Q: The target is YvoA, an HTH-type transcriptional repressor from Streptomyces, and the binder is an antibody Fv.

Target: MAAESNSSPIDPSKIAYVYMQVADHIAARIASGDLRPGARLPGERDLGTEYGVAYLTARRAIRELRERGLVVTLPAKGTFVAYPPEPEAGSTPEQ

Starting design: VH: EVQLVQSGAEVKKPGSSVKVSCKASGGTFRYSYYSWVRQAPGQGLEWMGVILPIFGLTDYAQKFQGRVTITADESTSTAYMELSSLRSEDTAVYYCARSSTGLGYEIFDYWGQGTLVTVSS VL: NFMLTQPHSVSESPGKTVTISCTRSSGDIEIPKVQWYQQRPGSAPTTVIYRNDKRLSGVPDRFSGSIDSSSNSASLTISGLKTEDEADYYCQSEDEDTKDLVFGGGTKLTVL

Co-folded model of the target and the binder:
Amino acid sequence: MAAESNSSPIDPSKIAYVYMQVADHIAARIASGDLRPGARLPGERDLGTEYGVAYLTARRAIRELRERGLVVTLPAKGTFVAYPPEPEAGSTPEQ
Amino acid sequence: EVQLVQSGAEVKKPGSSVKVSCKASGGTFRYSYYSWVRQAPGQGLEWMGVILPIFGLTDYAQKFQGRVTITADESTSTAYMELSSLRSEDTAVYYCARSSTGLGYEIFDYWGQGTLVTVSS
Amino acid sequence: NFMLTQPHSVSESPGKTVTISCTRSSGDIEIPKVQWYQQRPGSAPTTVIYRNDKRLSGVPDRFSGSIDSSSNSASLTISGLKTEDEADYYCQSEDEDTKDLVFGGGTKLTVL
Repeated sequence: MAAESNSSPIDPSKIAYVYMQVADHIAARIASGDLRPGARLPGERDLGTEYGVAYLTARRAIRELRERGLVVTLPAKGTFVAYPPEPEAGSTPEQ
Repeated sequence: EVQLVQSGAEVKKPGSSVKVSCKASGGTFRYSYYSWVRQAPGQGLEWMGVILPIFGLTDYAQKFQGRVTITADESTSTAYMELSSLRSEDTAVYYCARSSTGLGYEIFDYWGQGTLVTVSS
Repeated sequence: NFMLTQPHSVSESPGKTVTISCTRSSGDIEIPKVQWYQQRPGSAPTTVIYRNDKRLSGVPDRFSGSIDSSSNSASLTISGLKTEDEADYYCQSEDEDTKDLVFGGGTKLTVL
């Protein structure tokens, strides 16, 4: 419900700003310890309700968090806060 | 360096079950995803399901729901895939594949060598 | 579920450039990102590209990936083709609803 409405409702760039804000807010809760490693996040629809966004926006926010390595997702089981990688294990592949 | 070593080839009869193992070394087993992907002769790749050992949780592709069971044993760093009610169309090479939680379950960074399972009457 | 459609085969001469397409039948190609796998005959697959355009460690920089939103497709491009690039190539993405991982049908690359 932005003031600007001439953008396509399917345009990912418009959705990108909102989903990034949701992702950043959740990331801050993880960083502060409000969400501990292993904690389960609400599902996409419940997160959408919590943040006042469409469930697809919440889904995109969760995908952003997955790409940052802050959460892990199991198909059809949910999303959980990741454990910090141990020093010899958790390395990401080089880019 | 991560290595995934799978159990040897098997020949099974229709109606039976097969359990394939995938032993991981060189990484942290409990913090990685382990998927199973199969490939029928001359065909493409087909994802079957995944386990994340740290949470003890599994999920399965819709096609295999009810016939596949994926488990893990942290003490041996070994993932298992069991496929039941085997039919001739289950003849395939079965691969295990690892994904780091830093990348996501959809990105396989290491693959096992594959296990041929032949189902013949 | 959606489908990922690849050409059955492509061929090109050593030293040239080939592009392998991967078209997503439904959903947005840009959102669940695309991976690419190489499988040489008789071998396990290996990962060459992840998240559309990133190379896994050890993959030569002559392999590159890209996305085209207008055709809802991804592409794997291999420049400076070598005979060792002769393999099957699979694209892969995620179903946003079921979270199933879906592979393309595969493309056989012949280097002539």

How does this design sit on the target?

A: Every structure and change in binding here comes from a computer's assessment of predicted interfaces, not from measurement. Numbering is sequential along each chain.

VH covers a largely hydrophobic patch that includes target V72, L74, P75, F80 and Y83. VL faces a charged helix, where VL D97 pairs with target R59, VL E94 with target R63 and R66, and VL K33 with target E67.

Q: Round 1 is VL E96→Y, in CDR-L3. What happens?

A: The glutamate lies against target R59 and hydrogen-bonds to it through its own backbone. With tyrosine, predicted affinity falls sharply. No reliable pose emerges, so contacts cannot explain the drop.

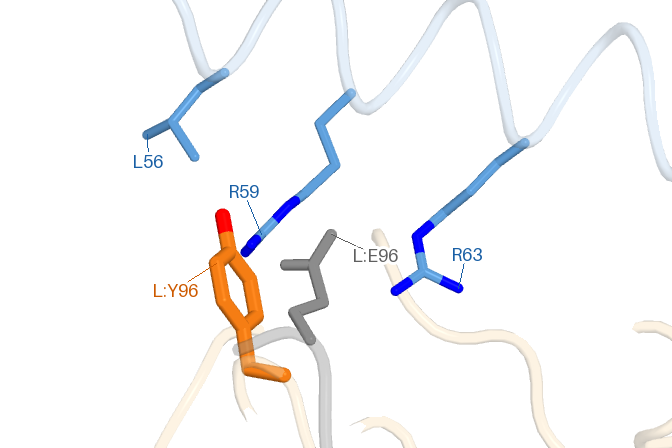
VL E96→Y near target L56, R59 and R63, with the old side chain gray, the new one orange and target residues blue. These views use one predicted model apiece and draw its polar contacts as dashes; only those that persist from model to model count as bonds in the text.

Q: What about VH Y33→F, in CDR-H1?

A: The tyrosine touches target L74 and hydrogen-bonds to the backbone of target T73. The modelled interaction is about as strong afterward, and the mutation is not kept. Phenylalanine loses the bond but meets target V72 as well as L74, while VH F55 leaves target V72. These changes may roughly cancel.

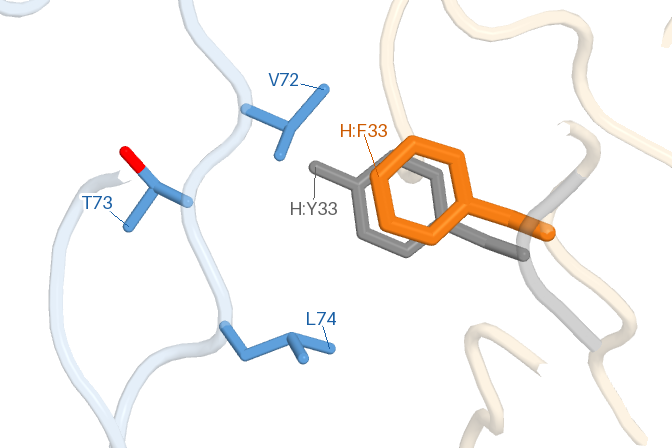
VH Y33→F with target V72, T73 and L74.

Q: And VH T58→Y, in CDR-H2?

A: The threonine only grazes target K77. Predicted affinity holds about level, so the start remains the running best. Tyrosine merely brushes target L74 and K77, and its bulk apparently adds little.

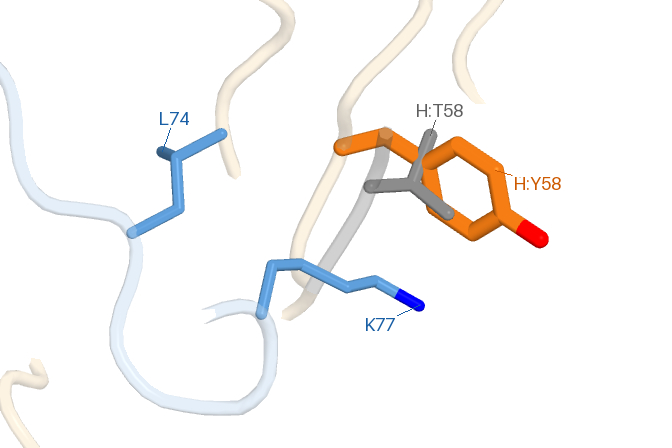
VH T58→Y with target L74 and K77.

Q: How does VH T58→A compare?

A: It replaces the same threonine at the fringe of target K77. The modelled interaction gets much stronger, and this becomes the running best. The backbone of VH A58 now hydrogen-bonds to target K77, and VH D59 gains a salt bridge to that lysine, though VH L57 loses target F80. A small side chain probably lets this stretch settle against the lysine in a way that threonine and tyrosine do not.

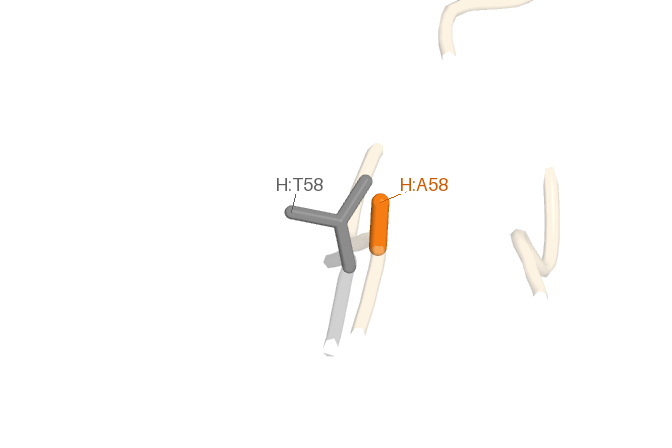
VH T58→A, with no target residue near enough to draw.

Q: On that background, what does VL R51→Y do?

A: This CDR-L2 arginine rests against target E67 and hydrogen-bonds to its backbone. The mutant is a poorer predicted binder. Tyrosine meets target R63 instead, and the pose shifts. Among other changes, VH R30 gains a salt bridge to target E86, while VH L52 loses target L74 and VL P32 loses target R63. The arginine may help hold the Fv in position.

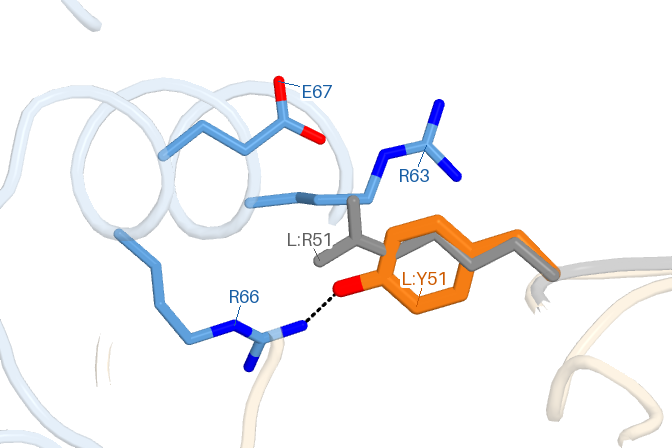
VL R51→Y with target R63, R66 and E67, the old binder overlaid on the new pose.

Q: Round 6 is VL E96→I. How does it fare?

A: In the running best, the glutamate only skims target R59 and R63. Predicted affinity falls, although isoleucine makes contact with target R59. Together with the tyrosine result, this suggests that an acid suits these arginine-rich surroundings even without close pairing.

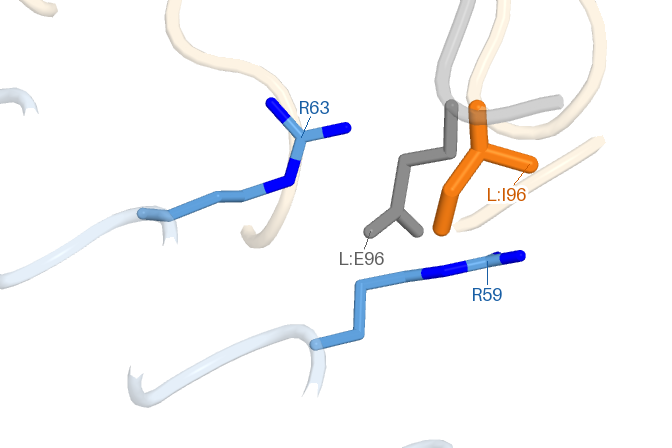
VL E96→I with target R59 and R63.

Q: What comes of VH F55→E, in CDR-H2?

A: The ring sits against target G38, V72, F80 and Y83. The modelled interaction gets weaker. Glutamate reaches target L74, F80 and Y83, hydrogen-bonding to the last, while VH L57 loses target L74. The new bond probably fails to repay the cost of putting a charge on a hydrophobic patch.

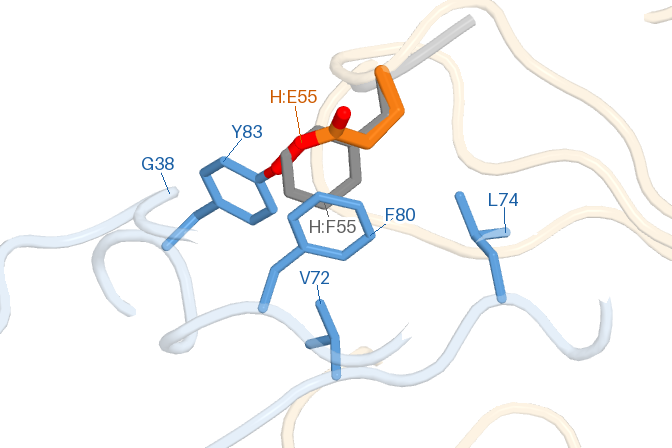
VH F55→E with target G38, V72, L74, F80 and Y83.

Q: And VH E106→D, in CDR-H3?

A: The glutamate forms a salt bridge with target R66. Predicted affinity is essentially unchanged, and glutamate stays. Aspartate makes the same bridge, so either length seems to serve.

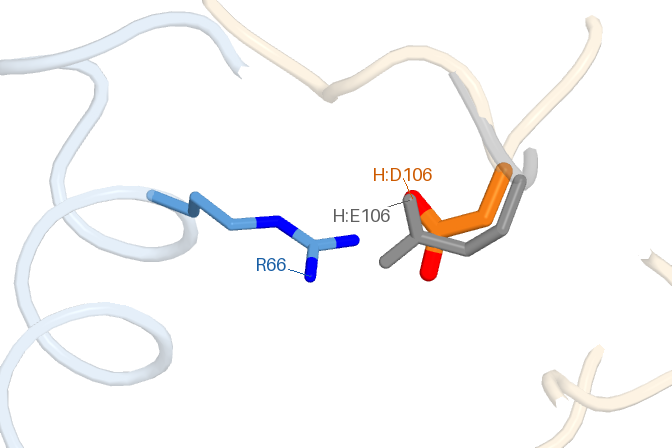
VH E106→D with target R66.

Q: What does VH S32→D do?

A: This CDR-H1 serine has no consistent contact with the target. The mutant is about as good a predicted binder and is not carried forward. Aspartate finds no lasting partner either, which likely explains the tolerance.

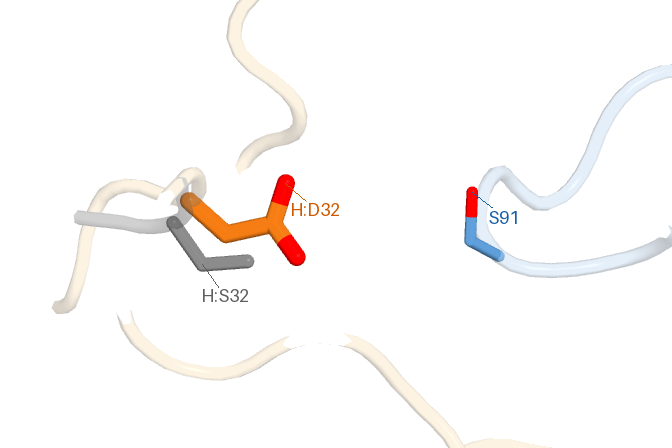
VH S32→D with target S91.

Q: Round 10 is VH D59→E, in CDR-H2. What follows?

A: The aspartate touches target P75 and A76, hydrogen-bonds to the latter's backbone, and forms the salt bridge with target K77. Lengthening it lowers predicted affinity. Glutamate keeps all of this and adds contact with target L74, so the local contacts do not explain the loss. Farther off, VL E96 pairs with target R63, but VL K99 comes near the similarly charged target R66, which may contribute.

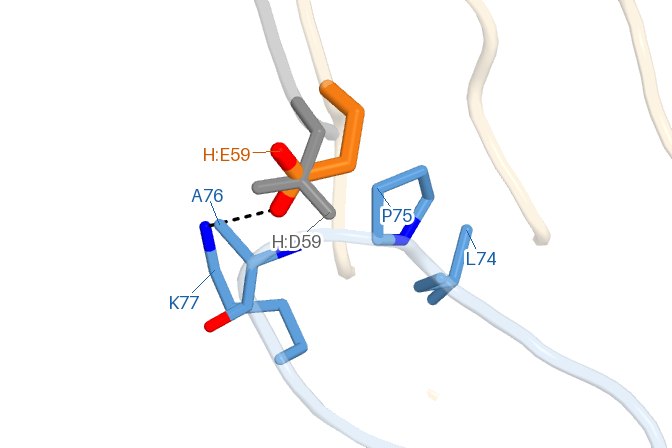
VH D59→E with target L74, P75, A76 and K77.

Q: How about VH I54→E, in the same loop?

A: The isoleucine leans on target Y83. Glutamate makes a poorer predicted binder. It still touches that tyrosine, but a charged group is presumably a less suitable neighbor for the ring than a hydrocarbon.

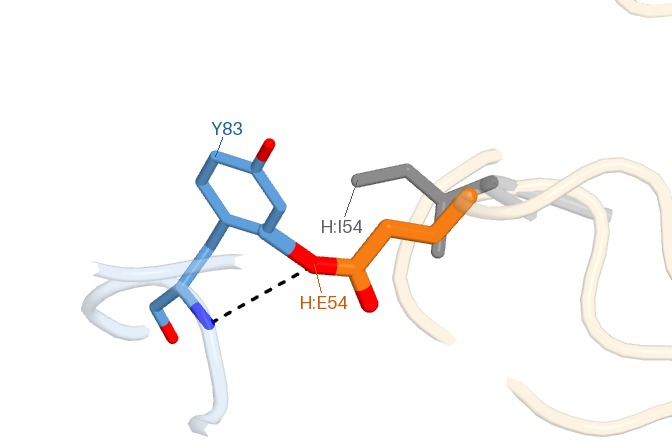
VH I54→E with target Y83.

Q: And VH D59→Q?

A: Here again the aspartate engages target P75, A76 and K77. The modelled interaction gets far weaker. Glutamine retains only target P75, losing the hydrogen bond and the salt bridge. VH A58 also loses its bond to target K77, and VH Y105 leaves target P75. The negative charge appears to support a network extending beyond its own side chain.

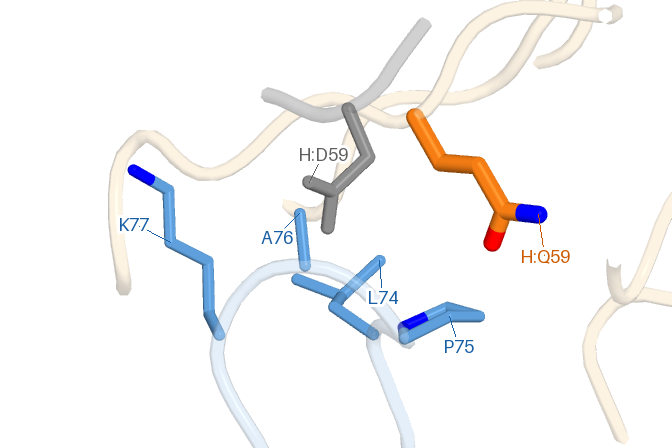
VH D59→Q with target L74, P75, A76 and K77.

Q: What happens with VL E94→D?

A: This CDR-L3 glutamate bridges target R63 and R66. Predicted affinity falls. Aspartate pairs only with target R63, which gains a bridge to VH E106 but loses contact with VL P32. Spanning both arginines seems to take glutamate's reach.

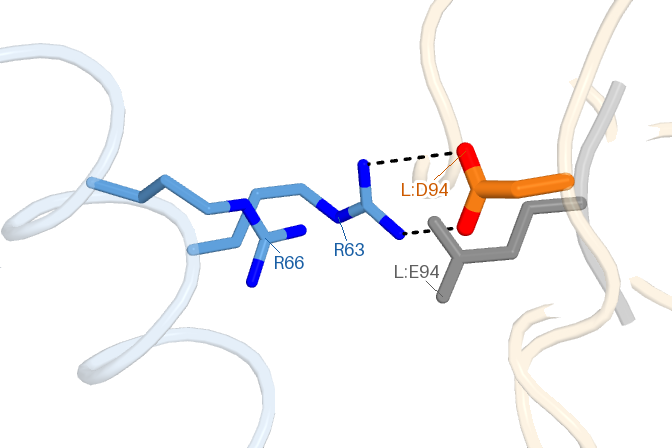
VL E94→D with target R63 and R66.

Q: Round 14 is VL T98→W, also in CDR-L3. What is the result?

A: The threonine makes only glancing contact with target P75. The modelled interaction weakens. Tryptophan does no more than graze the same proline, while the pose shifts and VL K99 approaches target R66. The bulk may disturb the fit without offering anything in return.

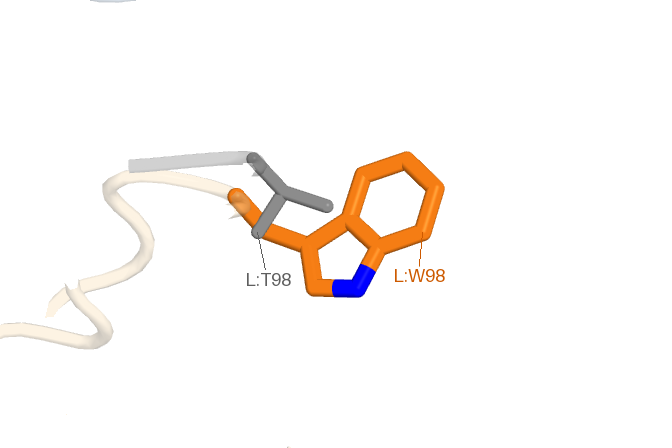
VL T98→W, with no target residue within drawing range.

Q: What does VH Y33→F do now that VH A58 is present?

A: The tyrosine still contacts target L74 and bonds to the backbone of target T73. Again predicted affinity hardly moves, and tyrosine stays. Phenylalanine lies against target V72 and L74, apparently a fair trade for the hydrogen bond.

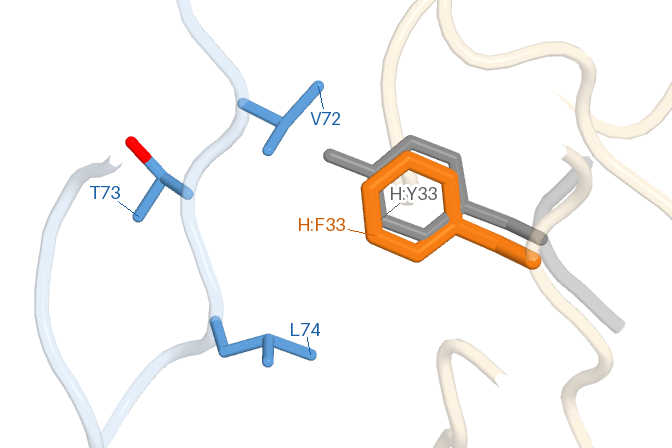
VH Y33→F beside target V72, T73 and L74.

Q: And VH D59→W?

A: This replaces the aspartate that meets target P75, A76 and K77. The result is a far poorer predicted binder. Tryptophan touches only target P75, the bond from VH A58 to target K77 disappears, and VH F55 loses target G38. As with glutamine, VL E96 gains a bridge to target R63, but that seems unable to replace the network around the lysine.

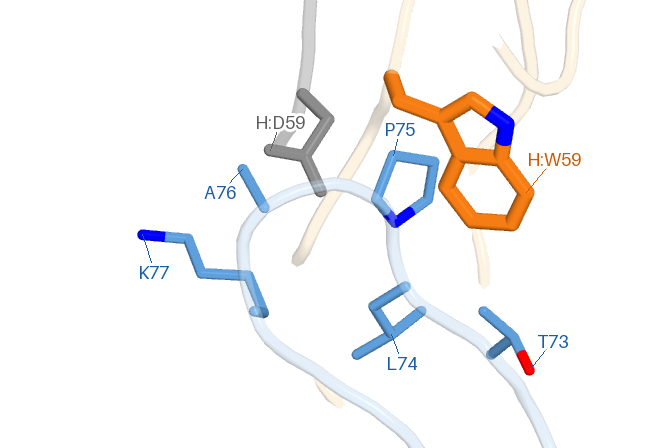
VH D59→W with target T73, L74, P75, A76 and K77.

Q: How does VH Y31→N fare, in CDR-H1?

A: The tyrosine lies against target Y83 and E86 and hydrogen-bonds to the latter. Predicted affinity rises, and the mutation joins VH A58 in the running best. Asparagine hydrogen-bonds to the backbone of target Y83 and P84, and VL E96 gains contact with target R59. A short amide may match this loop's exposed backbone better than a large ring does.

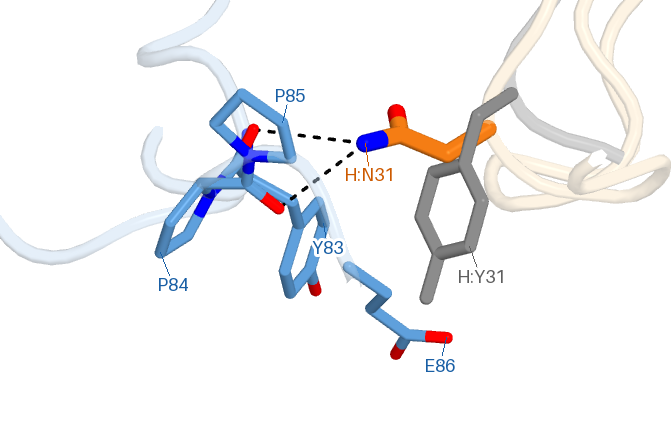
VH Y31→N with target Y83, P84, P85 and E86.

Q: From there, what about VH F55→L?

A: The phenylalanine contacts target G38, V72, F80 and Y83. Leucine gives a better predicted binder and is kept. It touches only target F80, while VL K99 gains contact with target T73. The contacts alone do not explain the gain. Given the glutamate result, the site may prefer a nonpolar residue, with a smaller one fitting more easily.

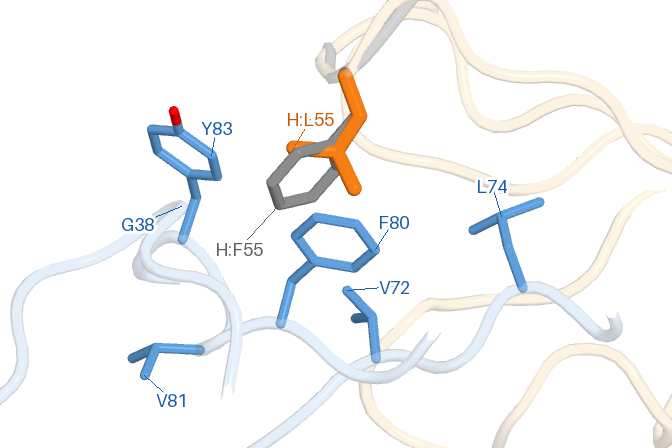
VH F55→L with target G38, V72, L74, F80, V81 and Y83.

Q: Which design is best overall?

A: The one carrying VH Y31→N, F55→L and T58→A, with VL unchanged: VH: EVQLVQSGAEVKKPGSSVKVSCKASGGTFRNSYYSWVRQAPGQGLEWMGVILPILGLADYAQKFQGRVTITADESTSTAYMELSSLRSEDTAVYYCARSSTGLGYEIFDYWGQGTLVTVSS VL: NFMLTQPHSVSESPGKTVTISCTRSSGDIEIPKVQWYQQRPGSAPTTVIYRNDKRLSGVPDRFSGSIDSSSNSASLTISGLKTEDEADYYCQSEDEDTKDLVFGGGTKLTVL

Its predicted affinity is far above the start's, and its interface is modelled with confidence. In it, VH N31 keeps its bond to the backbone of target P84, VH L57 rests on target K77 and F80, and VL K99 forms a salt bridge with target E44.

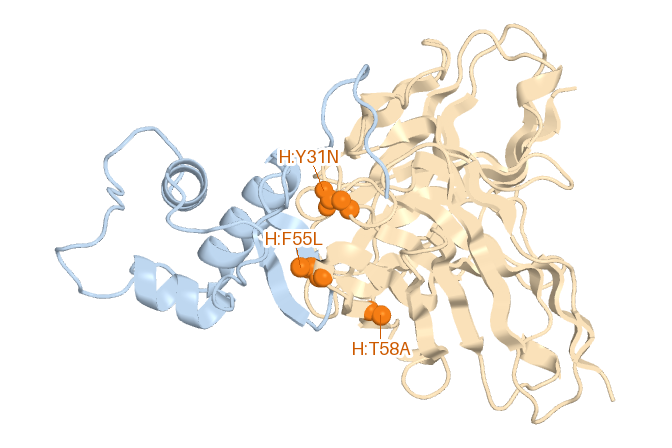
The whole final complex, with the target pale blue, the binder pale orange and side chains that differ from the start as orange spheres.

Q: What does this target want from a binder?

A: Around target A76 and K77, the predictions favor aspartate at VH 59 beside a small residue, alanine, at VH 58. Over target V72, L74, F80 and Y83, they favor nonpolar side chains, with isoleucine at VH 54 and leucine at VH 55. At that patch's edge, they prefer asparagine at VH 31, bonding to the target backbone. Along the helix, they favor glutamate at VL 94 and 96 facing the target's arginines, and arginine at VL 51 against target E67. VH 33 accepts tyrosine or phenylalanine, and VH 106 accepts either acid.

The predictions disfavor glutamate at VH 54 or 55, a shorter acid at VL 94, hydrophobic replacements at VL 96, tyrosine at VL 51 and tryptophan at VL 98. At VH 59, even a longer acid lowers predicted affinity, and the uncharged replacements lower it far more.